The starting design was a 63-residue minibinder, two helices joined by a short loop, directed at a bacterial YgjP-like metallopeptidase domain-containing protein. All structures and binding effects described here are model predictions, and experiments might show something different.

Target sequence: MKVKENNEPPVVQLLNNEIVLRVPDGADLETRRSVLQDWYHLQLEMVIPPLITKWESILNVSVRRFSIRSMKTRWGSCTPKTRSIRFNLELVKRAPECLEYIVVHELVHLLEASHNSKFKTLMDRFYPKWKFYRKELRSLPIKA

Starting design: MSRKERIRKELEKIFEELKKIKHLLKKAEKLAEEFGEEWDAITKIKRNLLDIMYEVQTIIRSL

Modelled complex:
């Protein structure tokens, strides 16, 4: 796979400008979409593990597996039985604090499975601005 | 070609090789018993590789 390069600085949509991708001449829309999605996936793949390590330590929990998927209705999910967490690929386009909020949210599910008062108390304690970032994520539609 | 451009070009080659190594680590991970000793060790190596890849990309962006 070829990485696009132009005369302008590369742009990562996580925090900054646009990404320029190099594709073969005449590449159709599906090929261009696939190249971009692979790029986004790699970016998240590099930044999520340090966040998980940080919050594993703070919350005293352990994550055995994470995955990154295009998801239509959720920013993330947690399967507490297997300690597996899934992150929405669209998080790559959001602020780093929004990504961290989702990491905390899903790891707290290892302590409390439902969105009850105990869950909210844990969120208030560990990520006090969580309601602000929840609002930020709700104000933008999830698109694949 | 400037010195910075030559360095960036070499680091881009390195980054592409690191992606190939990541693919091989995923293959080894699939062969290991999930959550076993070998799986845990391979997963730790993969996390370290991703950190190296992030650092290489950061340097490329600065050039």

Both binder helices lay against a helical stretch of the target. From the first, Phe15, Lys19 and Lys22 gathered around the target's Leu42, while Lys22 and Lys26 formed salt bridges with its Glu45. From the second, Leu50, Met53 and Tyr54 covered the target's Leu42, Glu45, Met46 and Val47, and Gln57 hydrogen-bonded to its Gln43. Around the binder's loop, Glu34, Phe35 and Asp40 engaged the target's Arg64 and Arg65. Each variant was built on, and compared with, the best design up to that point, called the parent sequence.

The first variant had tyrosine in place of Lys46, a second-helix residue with no lasting hold on the target. Tighter binding was computed for this substitution, and it was carried forward. Tyr46 hydrogen-bonded to the target's Glu45 and rested against both that residue and Phe66. The binder's Leu50 also reached the target's Pro49, although Lys26 lost its salt bridge. Tyrosine probably suited the spot because it offers a rigid surface for packing and a hydroxyl for the carboxylate.

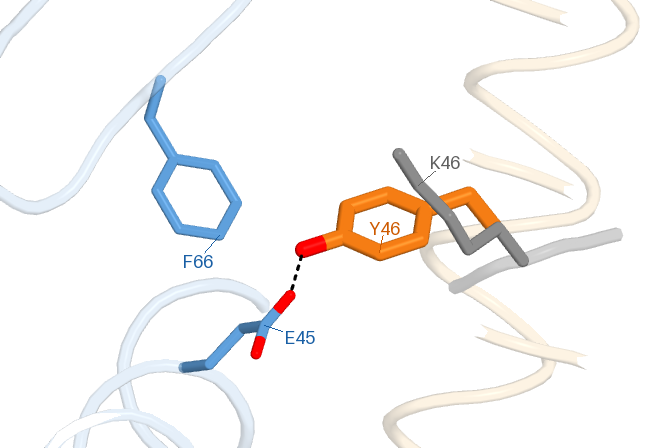
Tyrosine in place of Lys46 near the target's Glu45 and Phe66, with the old side chain gray, the new one orange and target residues blue. Throughout, dashed lines are the polar contacts of just the one model drawn; the text counts only contacts that most of the models share.

Next came phenylalanine in place of Arg47, on the same helix. In the parent sequence, this arginine formed a salt bridge with the target's Glu56 and a hydrogen bond to the backbone of its Val63. Due to the substitution, the predicted interaction was severely undermined. The variant could not be placed on the target with confidence, so its contacts could not be read. A phenyl ring has neither charge nor hydrogen-bond donors, which likely left both partners unsatisfied.

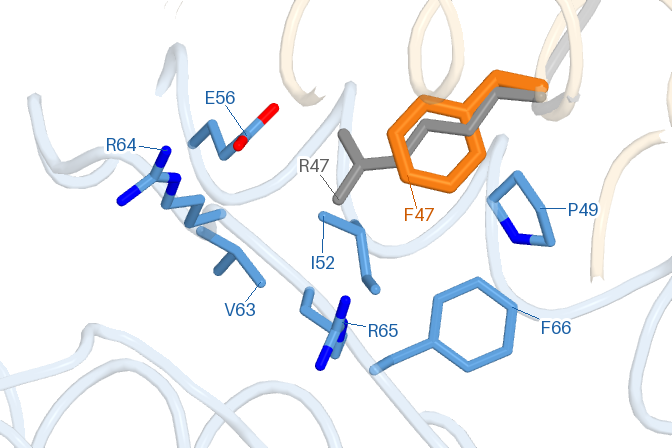
Phenylalanine in place of Arg47, superposed on the parent pose, with target residues including Glu56 and Val63.

Another variant put tryptophan in place of Glu29, a first-helix residue then paired with the target's Arg65. When this was modeled, the complex was strongly destabilized. No reliable binding arrangement emerged. Losing the charge pair may have mattered, as may the bulk of the indole, and this substitution could not separate the two.

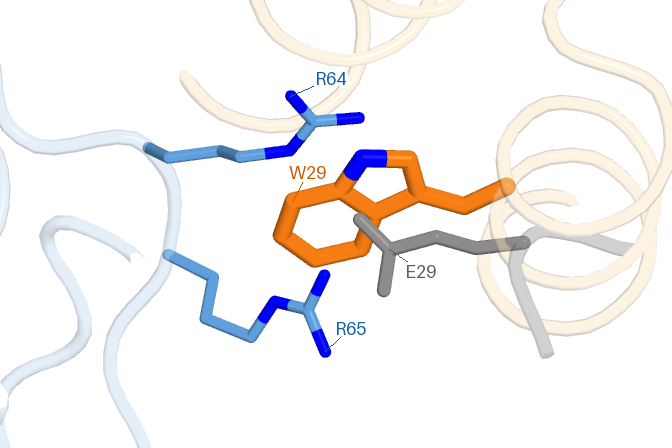
Tryptophan in place of Glu29, beside the target's Arg64 and Arg65.

Arginine was then tried in place of Leu50, which sat in the second helix against the target's Glu45, Met46 and Pro49. With the binder carrying this substitution, the complex was expected to be much less stable. Its geometry was left uncertain. Although a glutamate lay nearby, the leucine had been touching largely nonpolar surface, where a long, charged side chain would plausibly be hard to accommodate.

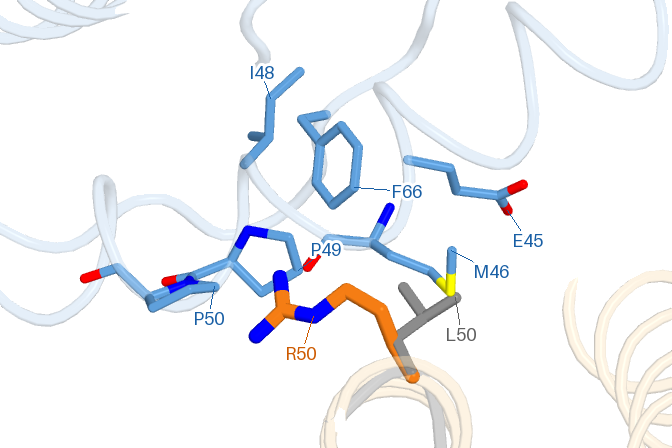
Arginine in place of Leu50, overlaid on the parent pose, with target residues including Glu45, Met46 and Pro49.

Farther along that helix, glutamate went in place of Gln57, the hydrogen-bond partner of the target's Gln43. Of the two, the parent sequence and the variant, the better predicted binder was the parent, by a wide margin. The variant had no dependable docked position. Glutamate is nearly the same shape as glutamine, so the likely trouble was chemical: it added a negative charge and removed the amide's ability to donate a hydrogen bond.

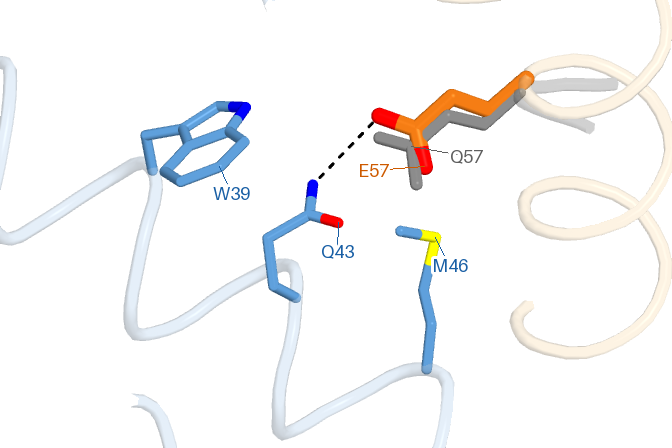
Glutamate in place of Gln57, with the target's Trp39, Gln43 and Met46.

The following variant had aspartate in place of Leu50, again changing the residue that met the target's Glu45, Met46 and Pro49. As a result, predicted affinity fell sharply. Here too, no convincing complex formed. Aspartate would supply little nonpolar surface and bring a negative charge close to Glu45. Since both charges had fared badly, the loss of leucine's packing was a plausible common cause.

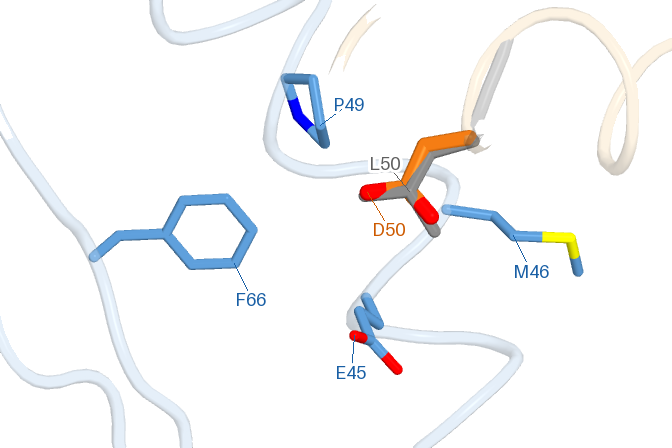
Aspartate in place of Leu50, set on the parent pose, with the target's Glu45, Met46, Pro49 and Phe66.

One position along, methionine was put in place of Asp51, which only grazed the target's Pro49 and Pro50. The computation gave tighter binding, and this variant became the parent sequence. Met51 settled against both prolines, and the binder's Leu50 gained contact with the target's Phe66. Meanwhile the binder's Trp39, Tyr46 and Met53 drew away from the target's Arg64, Phe66 and Leu42, respectively. Proline rings present exposed hydrocarbon, which a flexible, nonpolar methionine could presumably cover better than a short carboxylate.

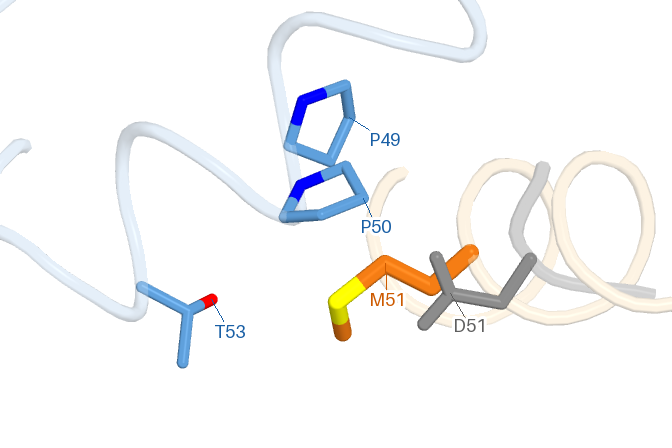
Methionine in place of Asp51, next to the target's Pro49, Pro50 and Thr53.

Arginine was next placed where Met51 had been covering those two prolines. This substitution undermined the modeled interaction. Arg51 found no consistent partner, and the binder's Arg47 lost a hydrogen bond it had been making to the target's Thr53. Tyr46 and Met53 recovered their earlier packing, but that did not compensate. Read alongside aspartate, the result suggested that position 51 needed nonpolar character, and that length alone was insufficient.

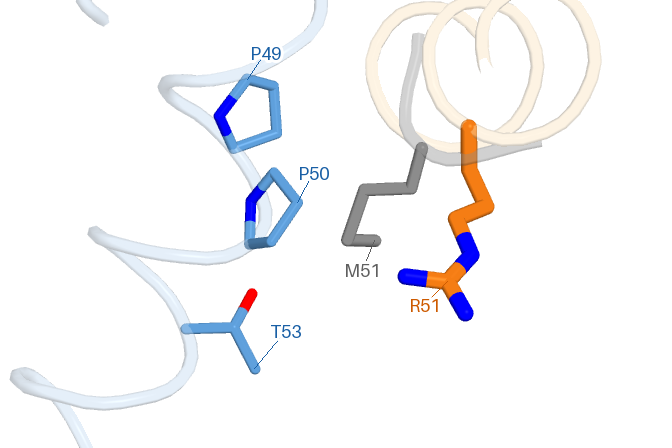
Arginine in place of Met51, with the target's Pro49, Pro50 and Thr53.

Asparagine in place of Leu50 followed, with the leucine now touching the target's Glu45, Pro49 and Phe66. In the modeled variant, the complex was greatly destabilized. Asn50 kept only the contact with Glu45, and the binder's Lys22 left the target's Leu42, despite new packing by Tyr46 and Arg61. Asparagine is neutral and close to leucine in size, so even an uncharged polar group seemed a poor replacement on this surface.

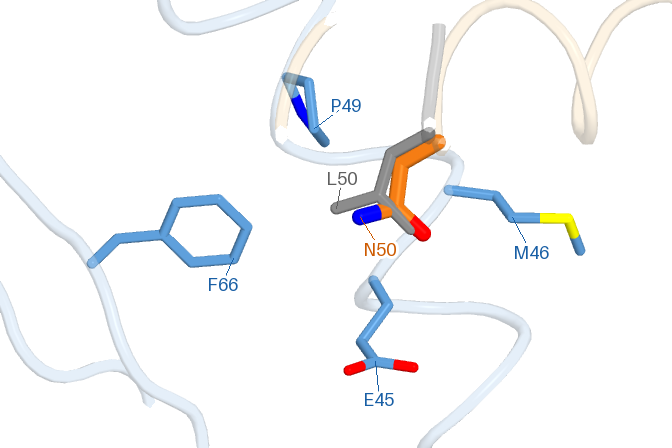
Asparagine in place of Leu50, among the target's Glu45, Met46, Pro49 and Phe66.

Tyrosine was also tried in place of Leu50, at the same junction of the target's Glu45, Pro49 and Phe66. Given this substitution, a far less stable complex was predicted. Tyr50 looked well engaged, hydrogen-bonding to Glu45 and lying against it, Met46 and Pro49, though it missed Phe66. Its neighbors in the binder lost ground, however: Tyr46 gave up its hydrogen bond to Glu45, Arg47 its bond to Thr53, and Met51 its contact with Pro49. The larger ring probably made room for itself at their expense.

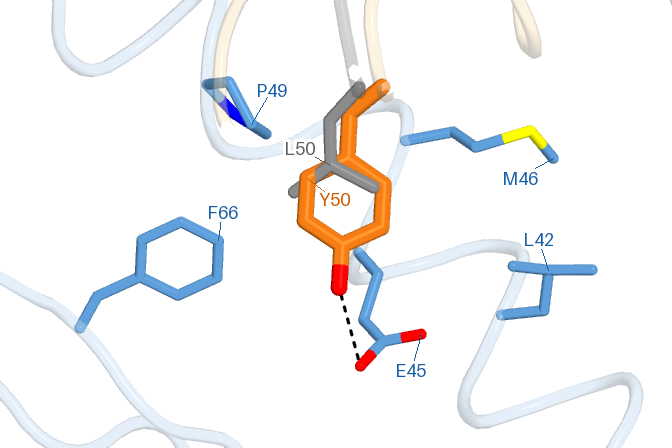
Tyrosine in place of Leu50, with the target's Leu42, Glu45, Met46, Pro49 and Phe66.

In the binder's loop, serine was put in place of Gly36, which had no regular contact with the target. Between parent and variant, the better predicted binder was the variant, and the serine was kept. Ser36 did not engage the target either. Yet the binder's Glu34 regained its salt bridge with the target's Arg65, and Phe35 again lay against Arg64 and made a backbone hydrogen bond to it. These starting contacts had lapsed along the way. Serine allows fewer backbone conformations than glycine, so it may have steadied the loop in a useful shape.

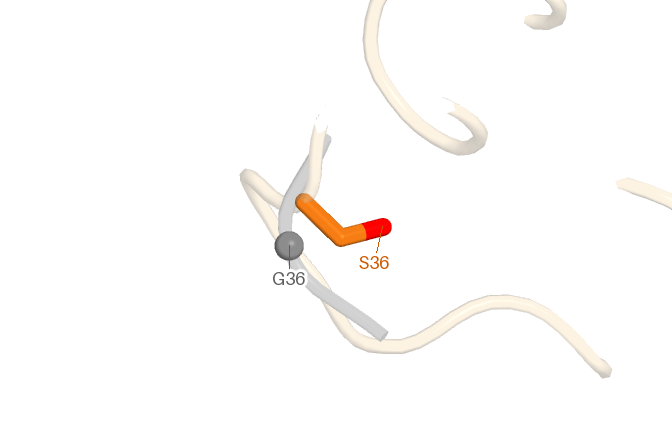
Serine in place of Gly36, with no target residue near enough to be drawn.

On the first helix, isoleucine went in place of Phe15, whose ring rested on the target's Leu42 and Met46. Predicted affinity decreased as a result. Ile15 made no sustained contact, and the binder's Arg61 slipped off the target's Leu14. Both side chains are hydrophobic, so the difference was probably reach, with the shorter isoleucine unable to span the gap.

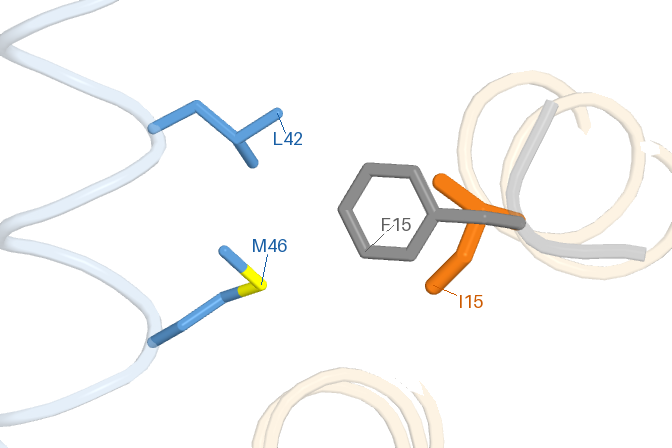
Isoleucine in place of Phe15, opposite the target's Leu42 and Met46.

The next variant had isoleucine in place of Leu50, exchanging one isomer for another against the target's Glu45, Pro49 and Phe66. Much weaker binding was computed. Ile50 touched Glu45, Met46 and Pro49 but not Phe66, and the binder's Arg47 lost its packing against the target's Pro49 and Ile52, while a few contacts appeared elsewhere. These shifts did not fully explain so large a drop. Taken with the other replacements, they suggested that the site required leucine's shape as well as its hydrophobicity.

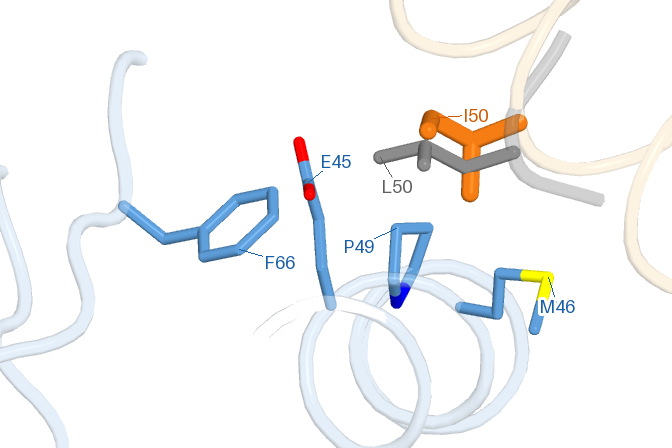
Isoleucine in place of Leu50, with the target's Glu45, Met46, Pro49 and Phe66.

Glutamate was then put in place of Arg47. In this parent sequence, the arginine lay along the target's Pro49 and Ile52, hydrogen-bonded to Thr53 and the Val63 backbone, and paired with Glu56. The change badly undermined the predicted interaction. The variant found no trustworthy position on the target. Glutamate would probably repel Glu56 and, like phenylalanine, could not replace the hydrogen bonds donated by arginine.

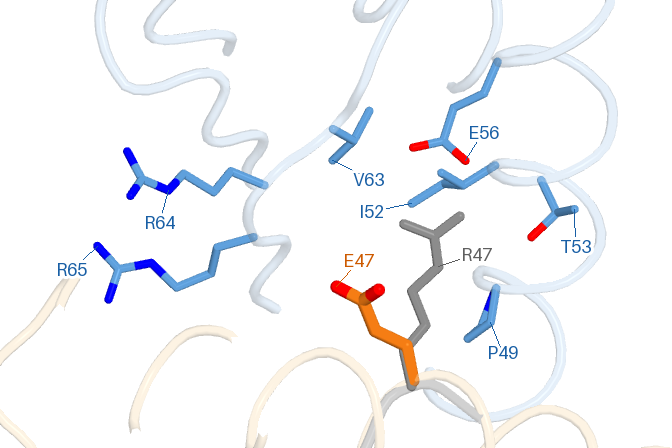
Glutamate in place of Arg47, superposed on the parent pose, with target residues including Thr53, Glu56 and Val63.

Another variant had arginine in place of Tyr46, which both leaned on and hydrogen-bonded to the target's Glu45. When it was modeled, the complex was heavily destabilized. Arg46 did form a salt bridge with Glu45, but the binder sat in a different pose. Since the original lysine had also been inferior to tyrosine, the ring and hydroxyl seemed to serve this position better than a positive charge.

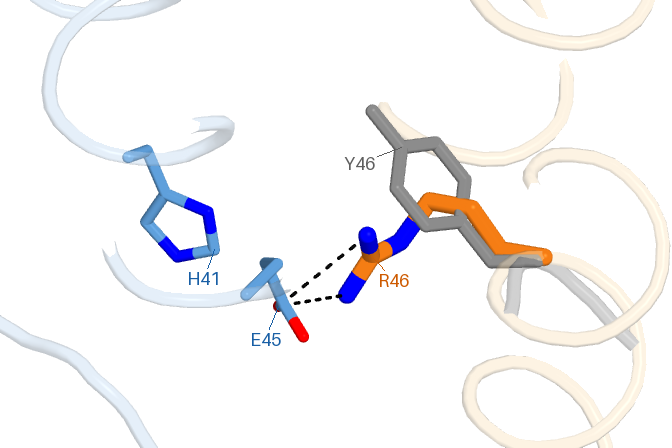
Arginine in place of Tyr46, with the parent binder overlaid on the variant's pose, near the target's His41 and Glu45.

Glutamate was tried in place of Lys22, the first-helix residue that lay against the target's Leu42 and formed a salt bridge with its Glu45. With this substitution, the complex was expected to be far less stable. The binder adopted another pose, in which Glu22 had no steady partner. Reversing the charge had likely turned attraction to Glu45 into repulsion.

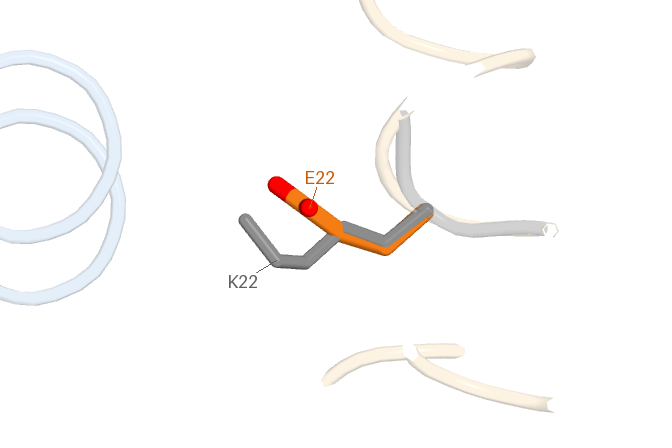
Glutamate in place of Lys22, with the parent binder overlaid on the variant's pose and no target residue close enough to show.

Back in the loop, valine went in place of Glu34, the salt-bridge partner of the target's Arg65. Of parent and variant, neither was clearly the better predicted binder, and the parent sequence was retained. Val34 made no lasting contact, and the binder's Arg61 lost touch with the target's Leu14. The salt bridge apparently contributed little, perhaps because water competes well for charges at the edge of an interface.

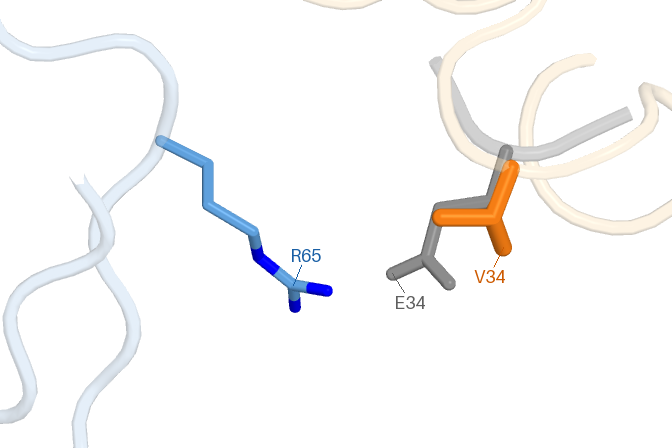
Valine in place of Glu34, near the target's Arg65.

The best design overall carried three substitutions: tyrosine in place of Lys46, methionine in place of Asp51 and serine in place of Gly36. It was predicted to bind far better than the starting design, with a confidently modeled interface.

Final design: MSRKERIRKELEKIFEELKKIKHLLKKAEKLAEEFSEEWDAITKIYRNLLMIMYEVQTIIRSL

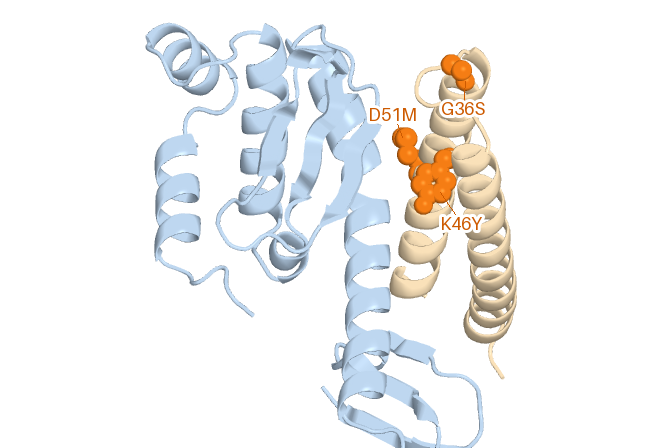
The whole final complex, with the target pale blue, the binder pale orange and the side chains that differ from the start as orange spheres.

The predictions favored a binder that covered the target's nonpolar surface from Leu42 to Pro50 with closely fitted side chains. That meant leucine at binder position 50, where charged, polar, aromatic and even isomeric replacements all did much worse. It also meant methionine rather than a charged residue at 51, over the two prolines, and the reach of phenylalanine at 15, against Leu42 and Met46.

Around that surface, the predictions favored specific polar partners: Arg47 for the target's Thr53, Glu56 and Val63 backbone, Lys22 and Tyr46 for its Glu45, and the neutral amide of Gln57 for its Gln43. Changes to avoid included glutamate at binder positions 22, 47 or 57, phenylalanine at 47, arginine at 46 and tryptophan at 29. In the loop facing the target's Arg64 and Arg65, serine was preferred to glycine at 36, while the charge at 34 appeared dispensable.